# Side-chain replacements in a minibinder against an H-NS family protein

The target is an H-NS family DNA-binding protein from Burkholderiales.

Target sequence: MESAAASASYKDLIAQRDALDVQIKQAREQELSEVKTKIKELVEAYGLKAGDIFPPKRVNAGKGRSVAPKYRDPNSGATWSGRGKPPAWIADRPREAFLINAEG

Starting binder: SPELRILRMLLRILYNMARALAGHRRLQRQIHAVIREVKRLIRLFRRNDRAMARRSGLPPPNQ

Co-folded model of the target and the binder:
Amino acid sequence: MESAAASASYKDLIAQRDALDVQIKQAREQELSEVKTKIKELVEAYGLKAGDIFPPKRVNAGKGRSVAPKYRDPNSGATWSGRGKPPAWIADRPREAFLINAEG
Amino acid sequence: SPELRILRMLLRILYNMARALAGHRRLQRQIHAVIREVKRLIRLFRRNDRAMARRSGLPPPNQ
């Protein structure tokens, strides 16, 4: 820039700077596209699925309330998935009476 | 910048892939090579973004 721009006007120098900034932006987009292509090739070559790439949920270890509830306490409105330790309201009772999908 | 957000998202994806494929040594090496490249680009883009902000006369976002 300096060696070629010794006689360049202020406006010419600003235009040259702006043109270089555009070229840099385009080069950055090209580098990003290349990385995306490499990742895509790995996904396809090894048969990865969305579940391998994205966890099924925002999983907090040991806090799986995302499982669909299977039982509901009609008195309190509490729900339970049927997995893990049963809550007190169902632990010693026939679970069939608390099924959310019960017909009646 | 939008490019940095995309690179950071891609980096997250790569770490998730590496974790899901523990025990696949060849694939793990390929994923980590791409991780290193993405980290290099993040550093380069951050340096360039700061330089462009200074040249444009804009203050850094953190005045």

All structures and effects on binding described here are computed predictions, and none has been measured.

## 1. N48→H

With N48→H, the binder's predicted hold on the target tightens. In the binder's second helix, N48 hydrogen-bonds to target R28. Histidine keeps that bond and also rests against target I24, while binder M52 loses contact with target D21. The ring probably helps by covering nonpolar surface without giving up the polar interaction. This mutant becomes the incumbent, the best design so far and the basis for further replacements.

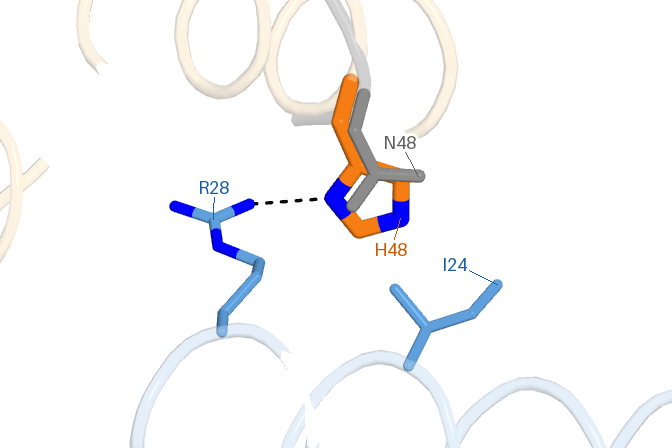
N48→H beside target I24 and R28, with the old side chain in gray, the new one in orange and target residues in blue. Each close-up shows one of several predicted models, with close polar atoms joined by dashes; the text goes by what most predictions agree on, which may be fewer bonds.

## 2. I31→M and R55→N

Together, I31→M and R55→N are predicted to weaken binding greatly. Both lie in the second helix, where position 31 only grazes target L42 with either side chain. Binder R55 lies against target R17 and forms a salt bridge with target D21, whereas the shorter, neutral asparagine merely brushes R17. The bridge from binder R40 to target E31 also disappears. Lost charge pairing is a plausible cause, though the two replacements cannot be separated here.

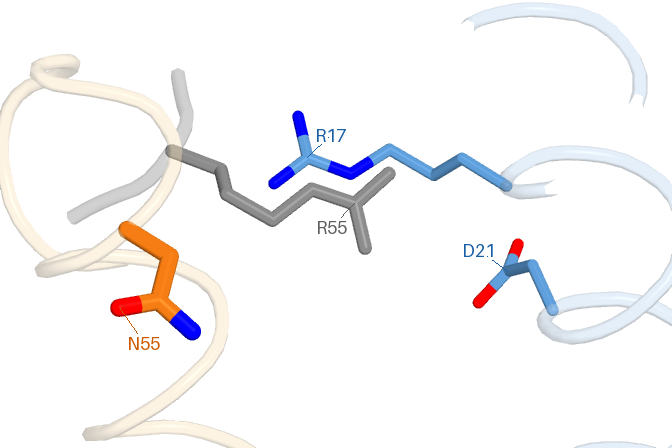
R55→N with target R17 and D21.

## 3. L7→F and N16→T

In the model, L7→F and N16→T render the binder far less sticky toward the target. In the incumbent's first helix, L7 touches target L32 and N16 hydrogen-bonds to the backbone of target I53. Phenylalanine might crowd the first site, and threonine might fall short of the second. The mutant cannot be placed reliably on the target, however, so both ideas remain conjecture.

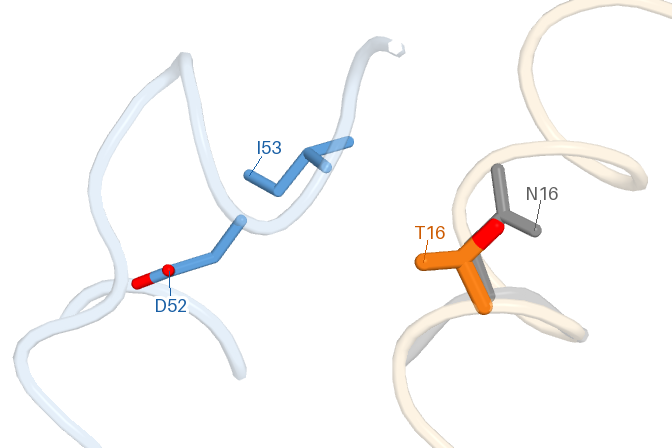
N16→T near target D52 and I53, with the mutant laid onto the earlier design's pose.

## 4. I6→L and Q30→F

With I6→L and Q30→F, the computed hold loosens sharply. Binder I6, in the first helix, normally meets target L32, and Q30, in the second, meets target L42. One replacement shifts a branch point, and the other exchanges a flexible amide for a rigid ring. No trustworthy bound arrangement emerges to show which does the harm.

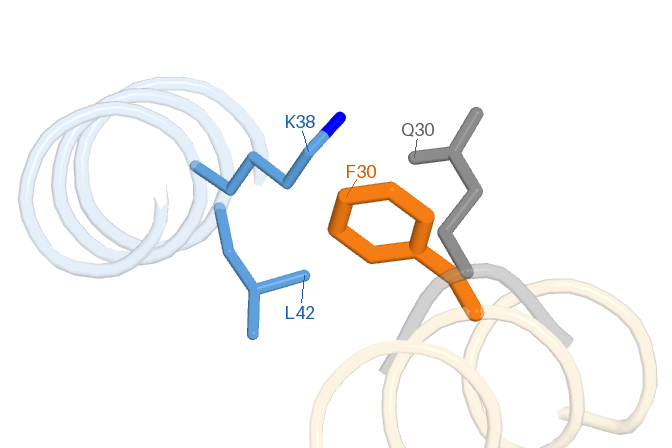
Q30→F with target K38 and L42.

## 5. F45→D and H48→V

The pair F45→D and H48→V is predicted to weaken binding severely. Both second-helix positions engage target R28 in the incumbent: F45 lies against it, and H48 hydrogen-bonds to it while touching target I24. The replacements remove both rings, and valine's side chain cannot form the bond. These losses may explain the result, but the mutant's position on the target is too uncertain to assign new contacts.

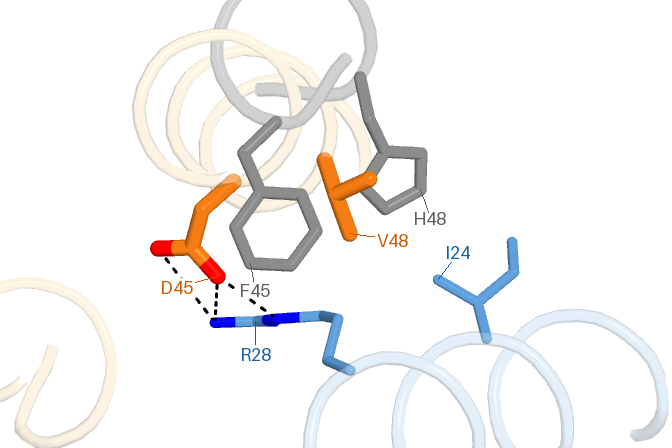
H48→V and F45→D with target I24 and R28.

## 6. R55→H

On its own, R55→H makes the modelled binder less sticky. Histidine makes no lasting contact with the target, so both the salt bridge to target D21 and the packing against target R17 are lost. As the asparagine mutant also suggests, arginine's reach and charge seem worth the cost of lying near the positive R17.

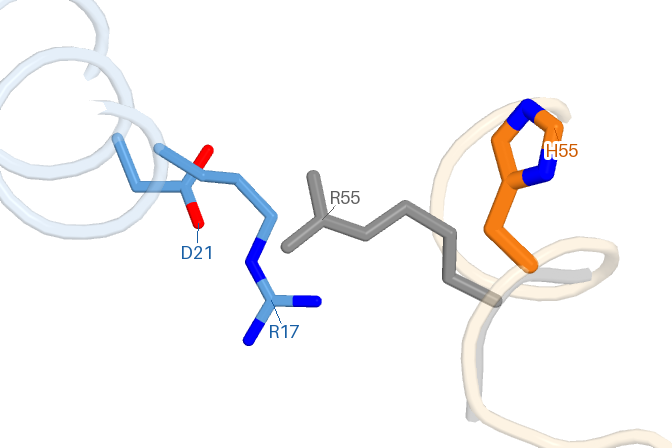
R55→H with target R17 and D21.

## 7. F45→Q

With F45→Q, the predicted hold becomes far looser. The incumbent's phenylalanine offers a broad, flat face to target R28, which a flexible, polar glutamine presumably cannot match. The mutant has no dependable pose, but this single replacement shows that position 45 matters even when binder H48 is intact.

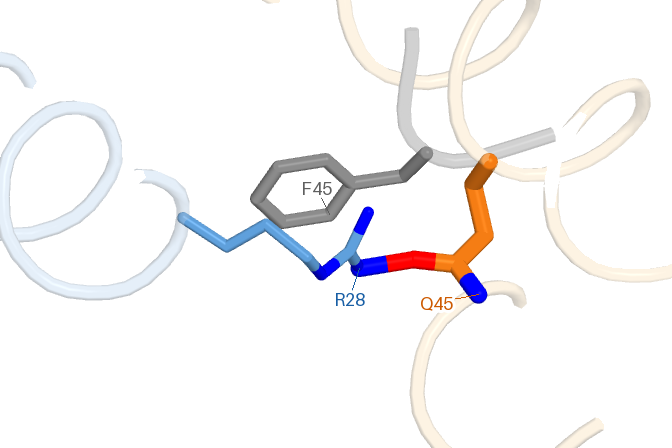
F45→Q with target R28.

## 8. L41→M

The replacement L41→M is predicted to leave binding about the same. In the second helix, leucine touches target E31, and methionine reaches target V35 as well. Binder L10 gains contact with target K36, but binder V38 loses target V35. Target E31 also parts from both an attractive partner, binder R40, and a repulsive one, binder E37. These shifts appear to cancel, and the incumbent still carries only N48→H.

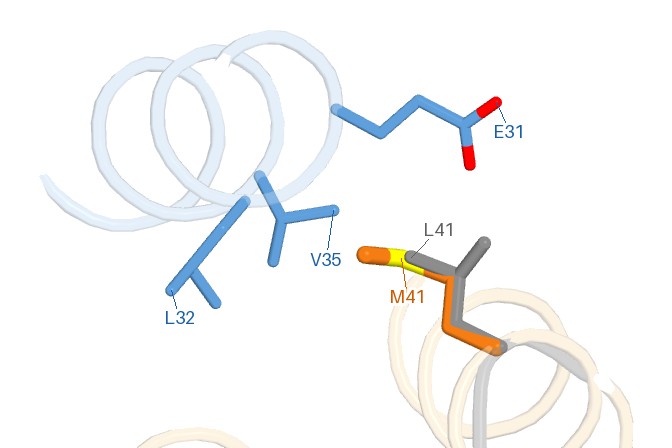
L41→M with target E31, L32 and V35, the old binder laid onto the new pose.

## 9. L10→F and L27→A

In the model, L10→F and L27→A render the binder stickier. In the first helix, L10 touches only target I39, whereas phenylalanine spreads across target L32, V35, K36 and I39. In the second, alanine preserves leucine's contact with target Y46. Binder E3 and F45 also gain contact with target L32, although the bridge from binder R40 to target E31 is lost.

Fuller coverage of a largely nonpolar helical face by F10 is the likeliest explanation, but neither replacement is tested alone. Both join H48 in the new incumbent.

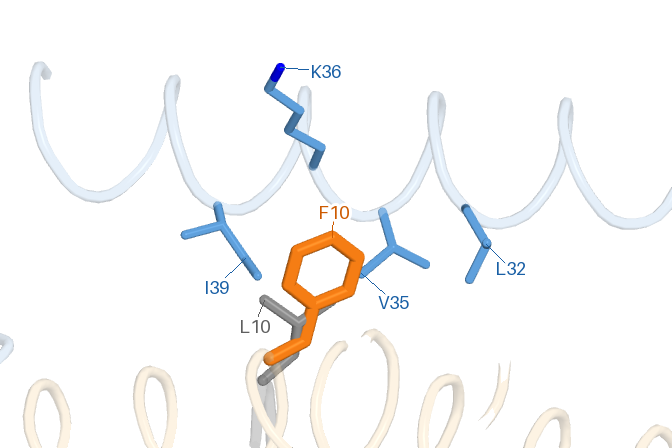
L10→F with target L32, V35, K36 and I39.

## 10. Q30→E

With Q30→E, the expected hold is essentially unchanged. Like glutamine, glutamate lies against target L42 and Y46 and hydrogen-bonds to Y46. The two side chains have nearly the same shape, and either can accept a bond from a tyrosine hydroxyl, so the added charge seems to matter little. The incumbent keeps Q30.

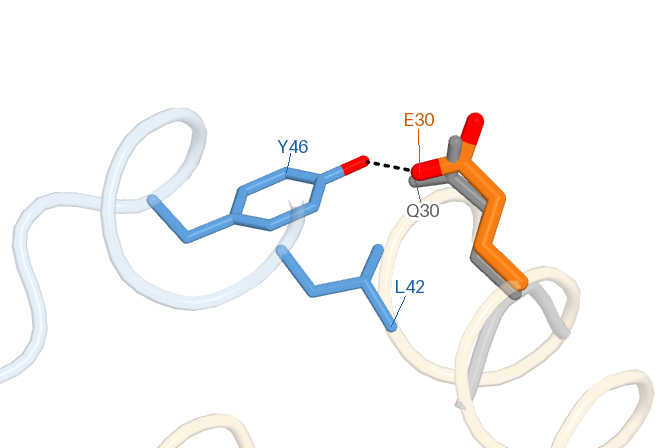
Q30→E with target L42 and Y46.

## 11. I13→M and L21→V

Combining I13→M and L21→V is predicted to have little effect on binding. Both are in the first helix. Methionine takes over isoleucine's contacts with target I53 and F54, while the shorter valine loses target Y46 and only skims target L48. Binder M17 gains contact with target I39. This region may tolerate modest changes in nonpolar shape, or a gain may offset a loss. Neither replacement is kept.

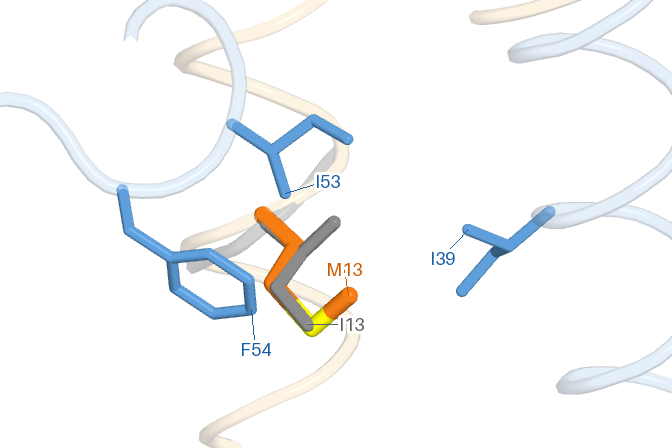
I13→M with target I39, I53 and F54.

## 12. N16→G and V38→T

Together, N16→G and V38→T leave the modelled binder about as sticky as before. Glycine gives up the hydrogen bond to the backbone of target I53 and the close packing on target I53 and P55. Threonine, in the second helix, scarcely reaches target V35, against which valine sits. Meanwhile, binder M17 replaces binder I13 as a partner for target I53. The contacts do not explain why the losses cost so little, and the incumbent stands.

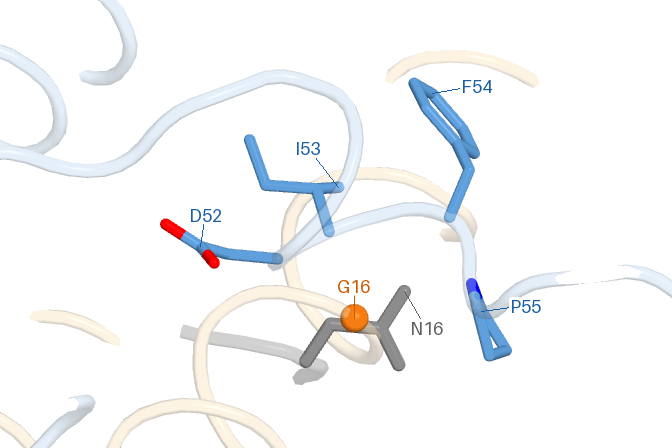
N16→G with target D52, I53, F54 and P55.

## 13. E37→K

With E37→K, the computed hold stays much the same. In the second helix, E37 forms a salt bridge with target K38 but lies near the negative target E31. Lysine reverses the arrangement, bridging to target E31 and E34 while approaching the positive K38. Either charge meets both attraction and repulsion, which may be why neither has the advantage. Binder E37 stays.

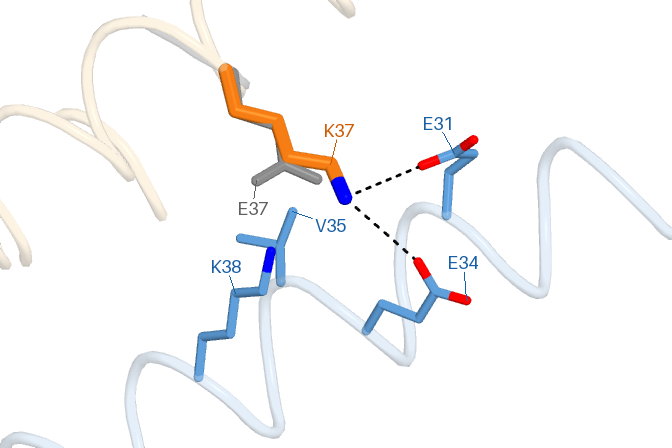
E37→K with target E31, E34, V35 and K38.

## 14. L41→K

The replacement L41→K is predicted to leave binding roughly unchanged. Lysine keeps leucine's contact with target E31, adds a salt bridge to it and reaches target V35. Binder E37 moves from target E31 to rest against target K38, while binder F45 loses target L32. Leucine, methionine and lysine all offer a nonpolar stretch of side chain, which may be enough here. The incumbent retains L41.

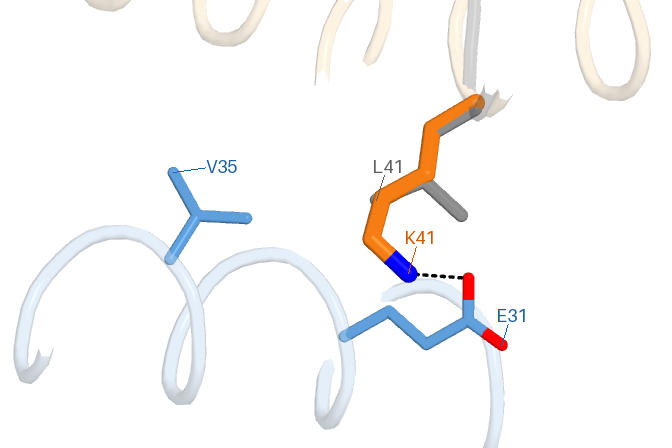
L41→K with target E31 and V35, the old binder laid onto the new pose.

## 15. E3→T and F45→D

In the model, E3→T and F45→D make the binder less sticky. Threonine, early in the first helix, keeps glutamate's contact with target L32 and adds packing and a hydrogen bond to target R28. Aspartate forms a salt bridge with R28 but loses phenylalanine's packing on both R28 and L32. Given the result of F45→Q, the missing ring is the likelier cause, although a contribution from T3 cannot be excluded.

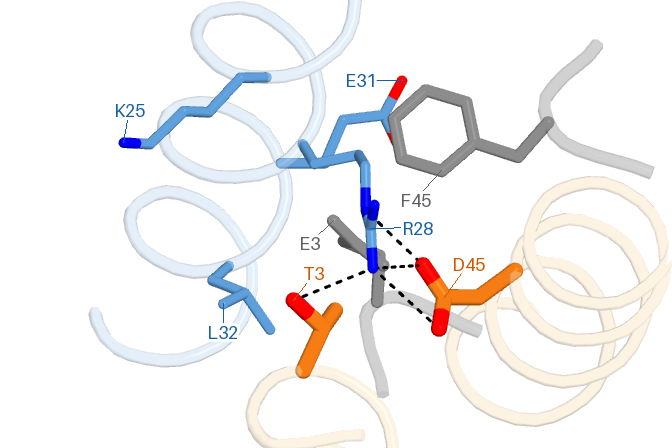
E3→T and F45→D with target K25, R28, E31 and L32.

## 16. E3→L

With E3→L, the predicted hold hardly changes. Glutamate touches target L32, and leucine touches both L32 and target R28. Since a charged and a nonpolar side chain serve about equally, this position near the binder's N-terminus probably contributes little that is specific. The replacement is not carried forward.

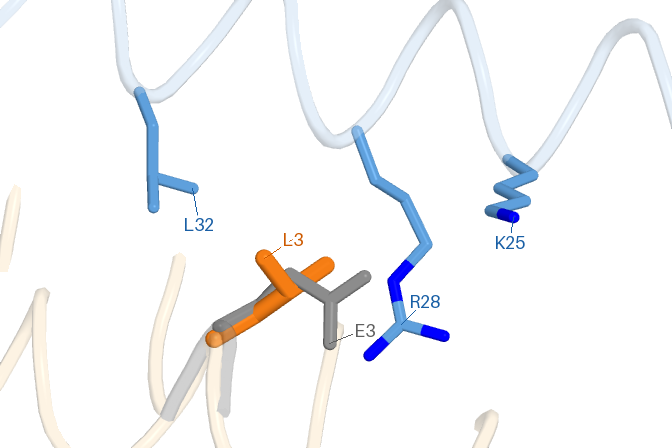
E3→L with target K25, R28 and L32.

## 17. R19→V

The replacement R19→V is predicted to make no appreciable difference to binding. Neither side chain at this first-helix position stays in contact with the target, which probably explains why changing both size and charge has so little effect. The incumbent keeps R19.

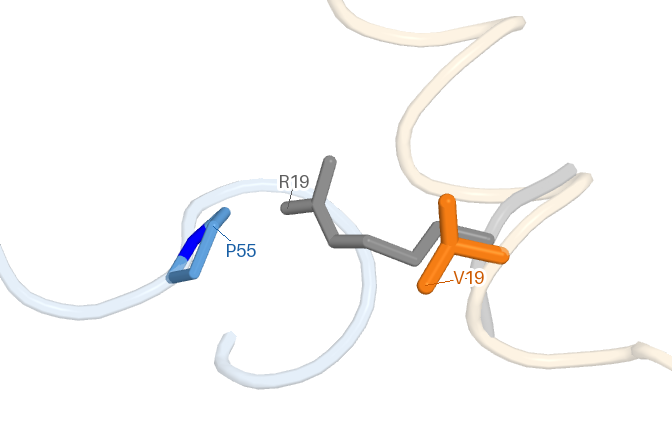
R19→V with target P55.

## 18. F45→E

In the model, F45→E renders the binder less sticky. Glutamate still lies against target R28 and adds a salt bridge to it, but loses target L32. Binder D49 gives up its own bridge to R28, and binder H48 leaves target I24. The new charge pair thus seems only to displace an existing one while nonpolar contact is lost. As with aspartate and glutamine, a polar side chain appears to be a poor substitute for the ring.

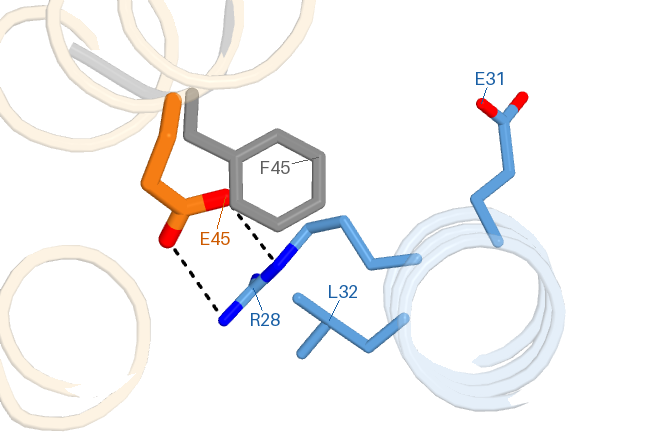
F45→E with target R28, E31 and L32.

## The final design

The best design is mutant 9, which carries L10→F, L27→A and N48→H. It is predicted to bind far better than the starting design, and its interface is modelled with confidence.

Final binder: SPELRILRMFLRILYNMARALAGHRRAQRQIHAVIREVKRLIRLFRRHDRAMARRSGLPPPNQ

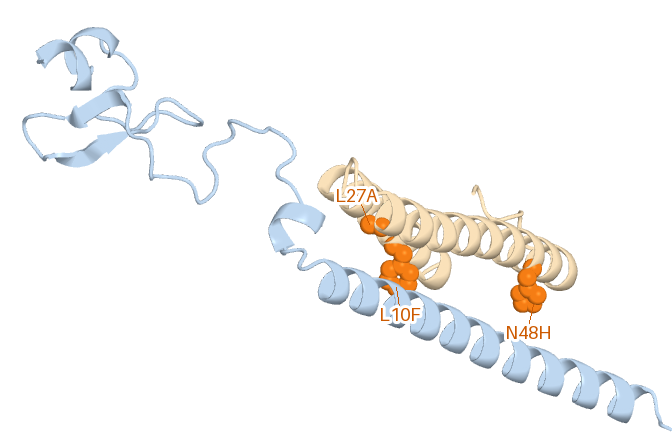
The final complex, with the target in pale blue, the binder in pale orange and side chains that differ from the start as orange spheres.

## What this target wants from a binder

The predictions favor nonpolar coverage of the target's helix and the stretch beyond it. Binder I6 and L7 meet target L32, F10 spans target L32, V35, K36 and I39, and binder I13, L14, M17 and L21 extend the surface as far as target F54. An aromatic ring at binder position 10 is favored, at least alongside alanine at 27.

Around target I24 and R28, the predictions favor phenylalanine at binder position 45 and a histidine at 48 that both packs and hydrogen-bonds, with D49 supplying the salt bridge. Binder position 55 does best with a long, positive arginine that reaches target D21. There is more latitude at binder positions 3, 19, 37 and 41, and position 30 accepts glutamine or glutamate opposite target Y46.

The changes to avoid are polar replacements of binder F45, even those that create a salt bridge, and shorter replacements of R55. The pairs L7→F with N16→T and I6→L with Q30→F are also strongly disfavored, though the responsible member of each is unknown. An added contact does not by itself improve predicted binding, and must be weighed against whatever it displaces.